A lone tryptophan sits in the largely helical site on this target, an addiction module HigA family antidote from Bacteroidota. The binder is a nanobody. Nothing here is assayed: structures and effects on binding are all model predictions.

Target sequence: MKRQMRNIHPGEILREEVIYANEISVTDAAEMLGISRQSLNKIIHEKSDITPEMSFRIAKVFGGTADIWANMQTKFNLQLAAEKTRELNLKPFDYKHSA

Starting nanobody: EVQLVESGGGLVQPGGSLTLSCAASGFTSRPVYMAWYRQAPGKKRELVAGVFLRGFTVYMDSVKGRFTISRDNAKNSVYLQMNSLRAEDTAVYYCAAQLAGGFGEYYWGQGTLVTVSS

Predicted structure:
């Protein structure tokens, strides 16, 4: 039985669970985070990663921990990379050992 | 005046189940994020599961499929259903909450001990 899971970018969570759920404007949220509106728009529309530094800013201003935000981004990126790597038919290196 | 009160910890055999509850009071608005953390002796406190205001959940990998977090926004309460418990789940479990407008402030409960042993 396949697990039904989609790959969720943390920008969606920031947008939906934090900014929109609390009726904060994107302009105000960007000001609170100390970044431009354009930079925040890229994050919340999944065009830019949440960096480790941004994870701490988001945690400080809006909540969660830096680890939560950073780990969601890492998980998203790893799932994308795993899908792409699966297509490459790579073979394990044989570490044949002789005494 | 904000208080988080955990309950439901105890001794359980491997393979058993427990439900942890956390009641939040003294908040003027609903917590944006509520979570369960755990800390085993000699280890760092770690996130077990979290839930956001609109119901998005996060889980650590080792508990996925066994634990389910939920929240009741009307009661400002969060629950952790723990199934198929293992010895490595033994820890003090802490409820945590964060408010909108709190700007990074966390509120913590006192913790409830879960022991998984024969």

Numbering is sequential along each chain, not by an antibody scheme. Mutations are always in the nanobody, and each trial modifies the parent sequence, meaning the best design so far.

Trial 1. The starting nanobody has no reliable modelled placement, so its contacts are unknown. What does mutating phenylalanine 103 to glycine in CDR3 do?

Prediction: The mutation is expected to enhance affinity and is carried forward. Gly103 grazes target Lys60 and Val61; losing the ring may let the loop settle there.

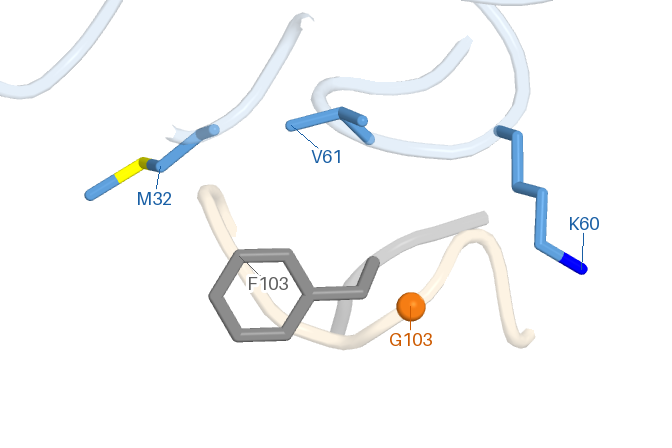
Phenylalanine 103 to glycine, with the old residue gray, the new orange, and target Met32, Lys60 and Val61 blue. These views use one predicted model apiece and draw its polar contacts as dashes; the discussion ignores those that don't recur across predictions.

Trial 2. Next to Gly103, the nanobody's Gly104 shares a backbone hydrogen bond with target Lys60. What follows from glycine 103 to valine plus glycine 104 to tyrosine?

Prediction: The pair scores below the parent sequence. Its placement is uncertain, perhaps because one or both side chains crowd a close backbone approach.

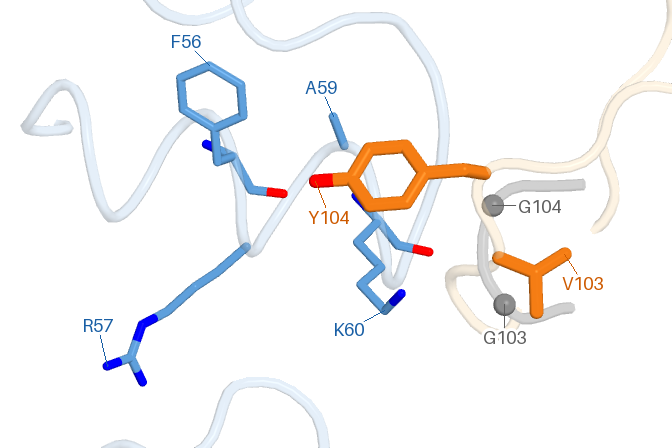
Glycine 103 to valine and glycine 104 to tyrosine, overlaid on the earlier pose, with target Phe56, Arg57, Ala59 and Lys60.

Trial 3. Tyr106 in CDR3 brushes target Gly64 and Thr65. How does tyrosine 106 to leucine fare?

Prediction: It is predicted to be neutral and is not kept. Leu106 makes no lasting contact, suggesting that the tyrosine contributes little.

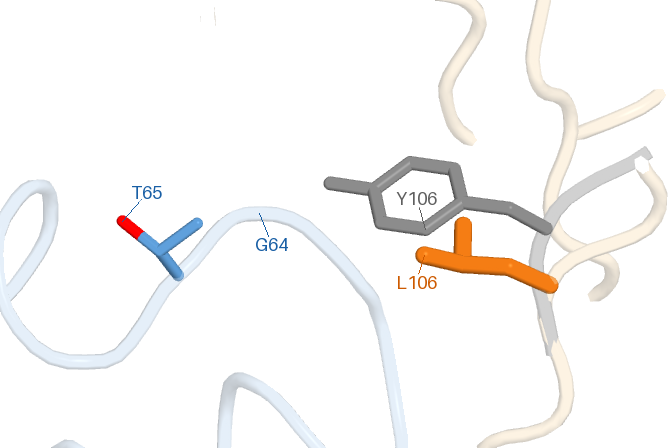
Tyrosine 106 to leucine, with target Gly64 and Thr65.

Trial 4. Val32 in CDR1 rests against target Val18, and Phe52 in CDR2 against target Glu17 and Trp69. What about valine 32 to isoleucine with phenylalanine 52 to leucine?

Prediction: Predicted affinity is far lower. No dependable pose emerges. Losing aromatic packing on the tryptophan is a plausible cause, though neither mutation is isolated.

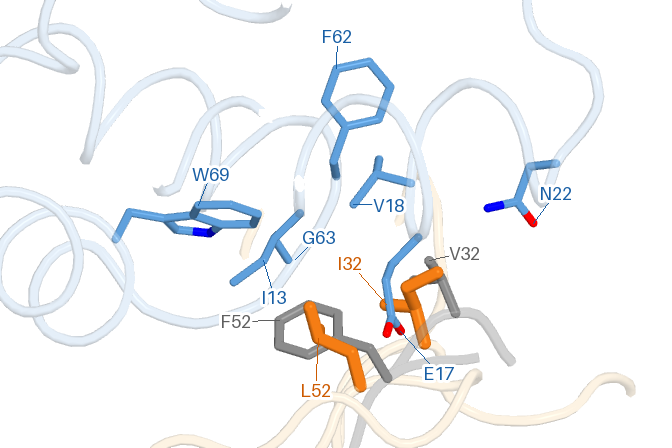
Valine 32 to isoleucine and phenylalanine 52 to leucine, with target residues including Glu17, Val18 and Trp69.

Trial 5. Gly103 lies at the edge of target Lys60 and Val61. What does glycine 103 to tyrosine do?

Prediction: The variant is predicted to bind more weakly. As with the starting phenylalanine, placement is unresolved, suggesting that a ring suits this spot poorly.

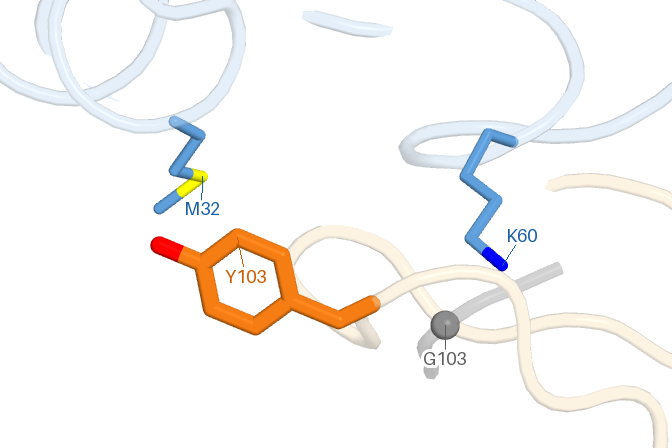
Glycine 103 to tyrosine, with target Met32 and Lys60.

Trial 6. Phe56 in CDR2 nestles among target Ile8, Ile13, Glu17 and Met72, its backbone hydrogen-bonded to that glutamate. How does phenylalanine 56 to tryptophan compare?

Prediction: It is expected to reduce affinity. The complex is not modelled reliably; the indole may be too large.

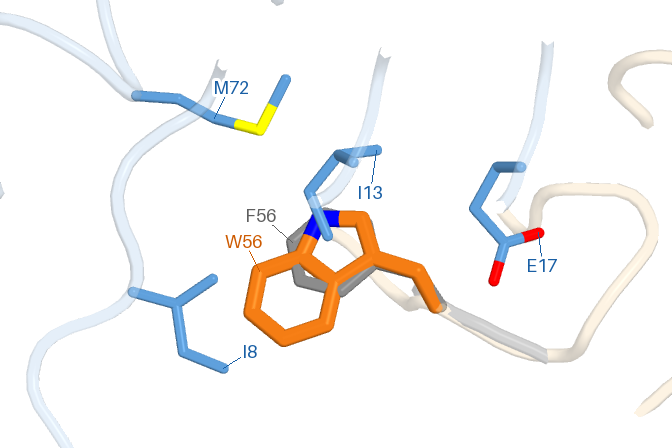
Phenylalanine 56 to tryptophan, with target Ile8, Ile13, Glu17 and Met72.

Trial 7. Tyr33 in CDR1 contacts target Gly64 and Ile68, while Ala100 in CDR3 meets target Asn22. What comes of tyrosine 33 to phenylalanine with alanine 100 to isoleucine?

Prediction: Predicted affinity is far higher, and this becomes the parent sequence. Phe33 keeps the same partners, and Ile100 adds target Phe62. Nanobody Phe52 and Gln98 gain packing against target Ile13 and Gly64, respectively. Better hydrophobic burial probably helps, but the credit cannot be divided.

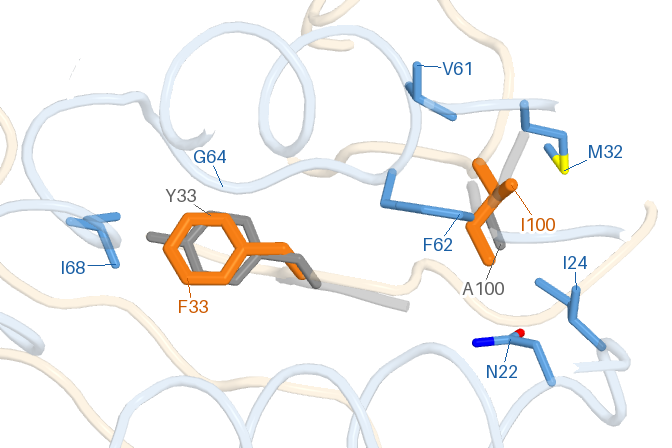
Tyrosine 33 to phenylalanine and alanine 100 to isoleucine, with target residues including Asn22, Phe62, Gly64 and Ile68.

Trial 8. Nanobody Phe56 lies on a mostly nonpolar patch, and Gly104 bonds to the backbone of target Lys60. What about phenylalanine 56 to tyrosine with glycine 104 to histidine?

Prediction: The pair is predicted to be strongly deleterious. Tyr56 retains its contacts, but His104 trades the bond for packing. Nanobody Leu53, Gly55 and Gln98 lose contacts with target Ala21, Glu17 and Gly64, respectively, so either mutation may shift the interface.

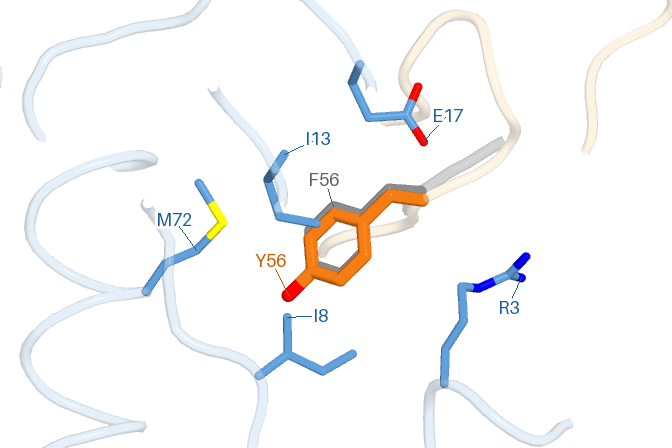
Phenylalanine 56 to tyrosine, with target Arg3, Ile8, Ile13, Glu17 and Met72.

Trial 9. Ile100 presses against target Asn22 and Phe62. What does isoleucine 100 to leucine do?

Prediction: It scores below the parent sequence. Leu100 adds target Ile24, but nanobody Phe56 loses target Ile8. The different branching may alter how the nanobody sits.

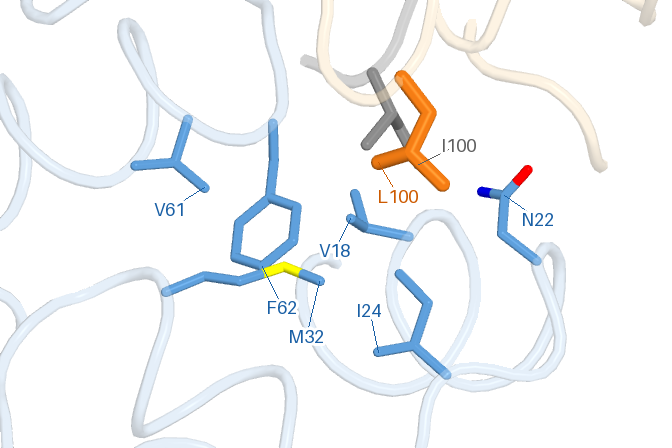
Isoleucine 100 to leucine, with target residues including Asn22, Ile24 and Phe62.

Trial 10. Leu99 in CDR3 skims target Phe62, which Ile100 also contacts. How does leucine 99 to aspartate with isoleucine 100 to leucine fare?

Prediction: Predicted affinity is lower. Leu100 keeps both partners, while Asp99 has no stable one. Nanobody Tyr106 gains a hydrogen bond to target Gly64, but Gln98 stops packing there and Gly101 loses its backbone bond to target Val61, suggesting a rearranged CDR3.

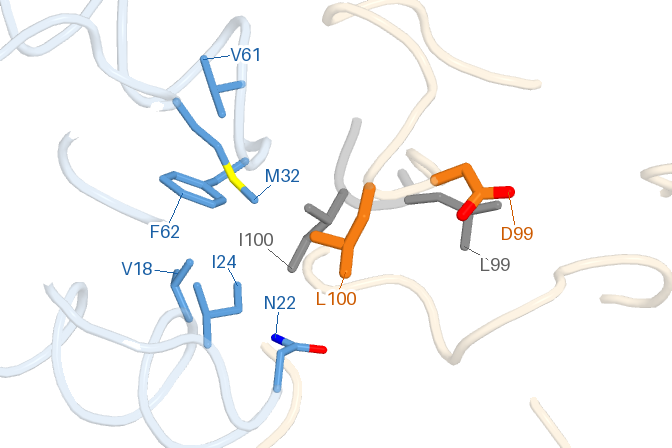
Leucine 99 to aspartate and isoleucine 100 to leucine, with target residues including Asn22, Val61 and Phe62.

Trial 11. With Ile100 still against target Asn22 and Phe62, what follows from isoleucine 100 to phenylalanine?

Prediction: The variant is predicted to bind much more weakly. The ring also reaches target Ile24 and Met32, yet nanobody Leu53 loses target Ala21 and Gly101 loses its bond to target Val61. Extra bulk may pry other contacts apart.

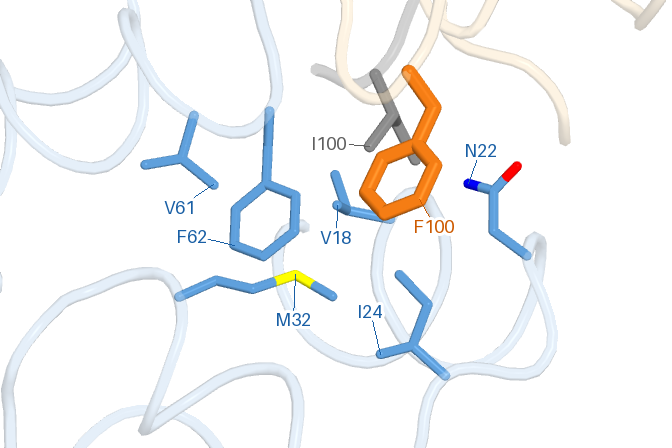
Isoleucine 100 to phenylalanine, with target residues including Asn22, Ile24, Met32 and Phe62.

Trial 12. Phe52 now covers target Ile13, Glu17, Ile68 and Trp69. What is the effect of phenylalanine 52 to serine?

Prediction: It is expected to reduce affinity sharply. No trustworthy pose remains, probably because small, polar serine cannot fill this largely hydrophobic space.

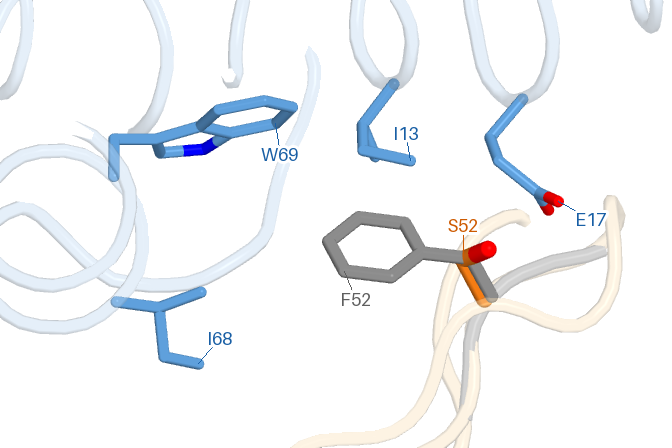
Phenylalanine 52 to serine, overlaid on the earlier pose, with target Ile13, Glu17, Ile68 and Trp69.

Trial 13. Ser29 in CDR1 has no consistent target contact, whereas Phe52 occupies the patch around target Trp69. What about serine 29 to leucine with phenylalanine 52 to leucine?

Prediction: The pair scores far below the parent sequence. Its placement is uncertain. Every variant lacking the ring at 52 fares similarly, making that loss the likelier cause.

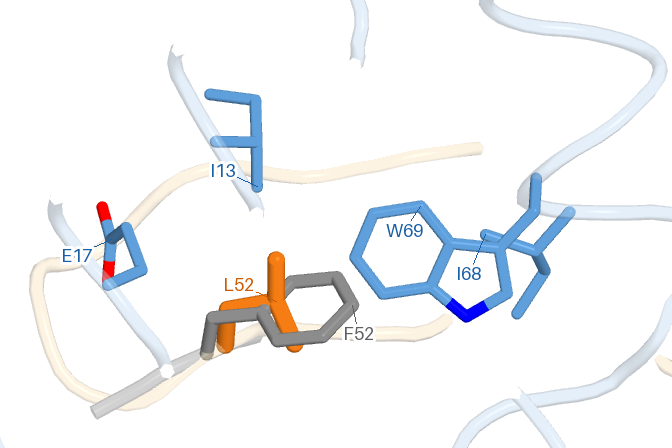
Phenylalanine 52 to leucine, with target Ile13, Glu17, Ile68 and Trp69.

Trial 14. Tyr106 makes glancing contact with target Thr65. What does tyrosine 106 to phenylalanine do?

Prediction: It is predicted to be beneficial and joins the parent sequence. Phe106 packs against that threonine. Without the hydroxyl, the ring may settle into a contact that leucine cannot reach.

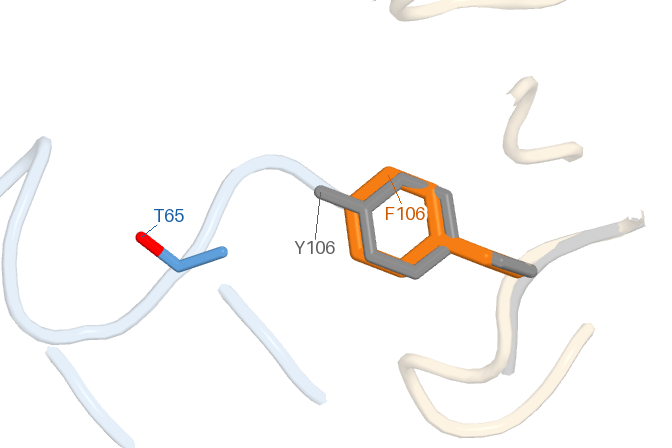
Tyrosine 106 to phenylalanine, with target Thr65.

Trial 15. In this new parent sequence, Gly103 just brushes target Lys60. How does glycine 103 to tyrosine fare here?

Prediction: Predicted affinity is lower. Tyr103 gains a backbone hydrogen bond with that lysine, so the contacts do not explain the result.

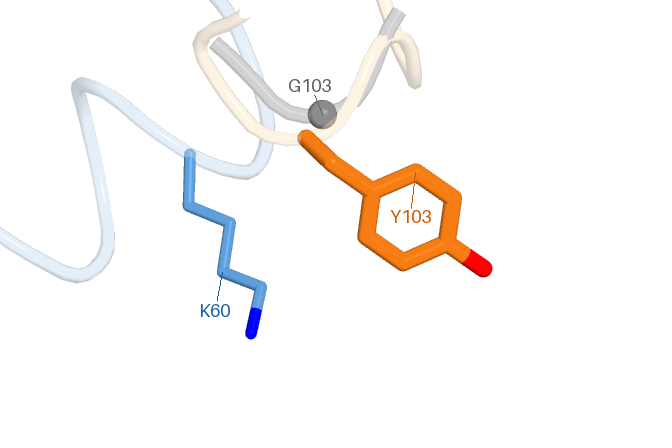
Glycine 103 to tyrosine, with target Lys60.

Trial 16. Given the same light contact with target Lys60, what about glycine 103 to phenylalanine?

Prediction: It is predicted to be deleterious. Phe103 also only grazes the lysine. Glycine's advantage may lie in the backbone shapes it allows.

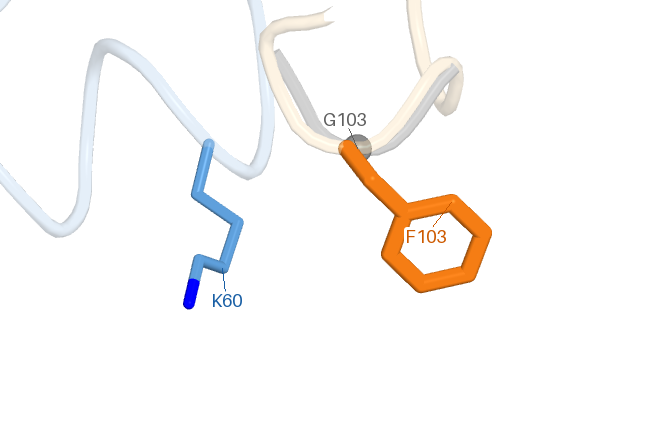
Glycine 103 to phenylalanine, with target Lys60.

Trial 17. Ile100 still meets target Asn22 and Phe62. What does isoleucine 100 to leucine do alongside nanobody Phe106?

Prediction: This time it is predicted to be neutral, and isoleucine stays. Leu100 holds both partners, though Gly104 loses its bond to target Lys60. Leucine's cost seems to depend on context.

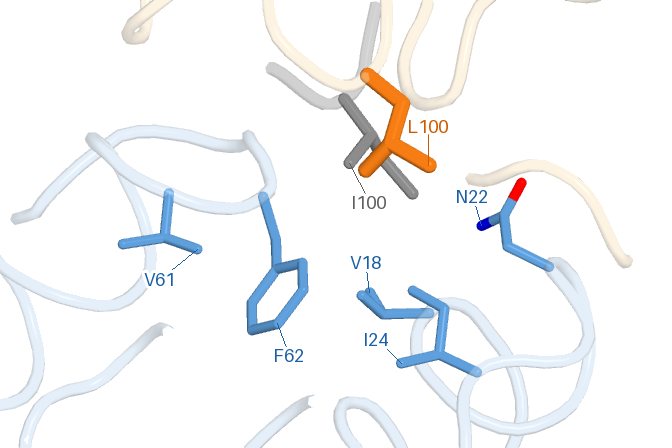
Isoleucine 100 to leucine, with target Val18, Asn22, Ile24, Val61 and Phe62.

Trial 18. Phe33 lies over target Gly64 and Ile68. How does phenylalanine 33 to glutamine compare?

Prediction: The variant is predicted to bind far more weakly. It cannot be placed reliably; a flexible, polar side chain is probably a poor substitute for a flat ring here.

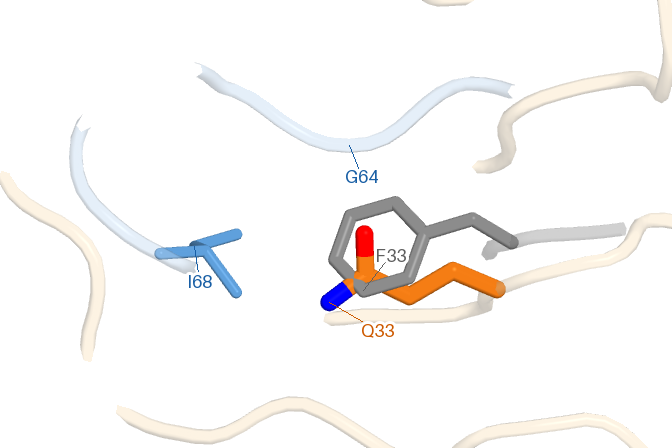
Phenylalanine 33 to glutamine, with target Gly64 and Ile68.

Trial 19. Val58 in CDR2 leans on target Ile68. What follows from valine 58 to alanine?

Prediction: It is expected to reduce affinity. Ala58 keeps the contact, but nanobody Phe52 trades target Ile13 for target Gly64, which nanobody Gln98 loses. Valine may help position the neighboring ring.

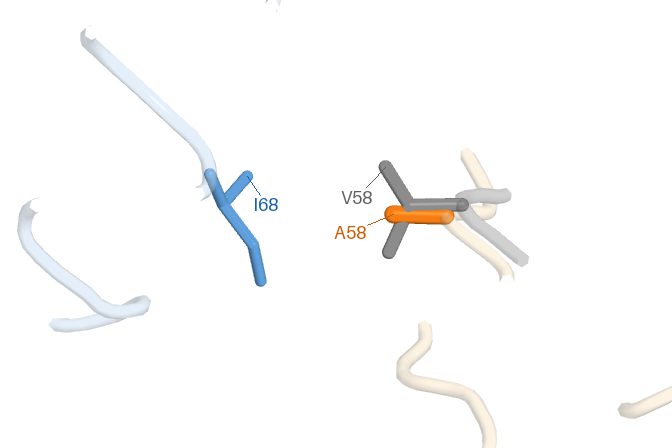
Valine 58 to alanine, with target Ile68.

The best design overall comes from trial 14 and scores far above the start, with a confidently modelled interface. It carries tyrosine 33 to phenylalanine, alanine 100 to isoleucine, phenylalanine 103 to glycine and tyrosine 106 to phenylalanine.

Final nanobody: EVQLVESGGGLVQPGGSLTLSCAASGFTSRPVFMAWYRQAPGKKRELVAGVFLRGFTVYMDSVKGRFTISRDNAKNSVYLQMNSLRAEDTAVYYCAAQLIGGGGEFYWGQGTLVTVSS

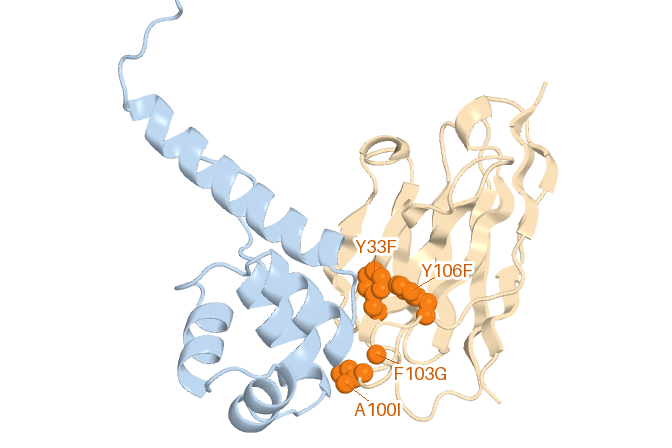
The final complex, with the target pale blue, the nanobody pale orange and side chains that differ from the start as orange spheres.

The predictions favor a binder with a closely fitted aromatic core: Phe52 against target Ile13, Val18, Ile68 and Trp69, Phe56 against target Ile8 and Met72, and Phe33 over target Gly64 and Ile68, supported by the binder's Val58 and framework Leu47. The backbone of binder residues 53 to 56 hydrogen-bonds to target Glu17, and binder Arg54 forms a salt bridge with target Glu16, although no trial isolates these polar contacts.

In CDR3, they favor a medium aliphatic side chain at 100, preferably isoleucine, against target Asn22 and Phe62, and phenylalanine at 106 against target Thr65. Glycines are preferred at 103 and 104 beside target Lys60, though 104 is never varied alone. They disfavor removing the rings at 33 or 52, enlarging 56, shrinking 58, and placing a ring at 100 or 103, even when it adds contacts.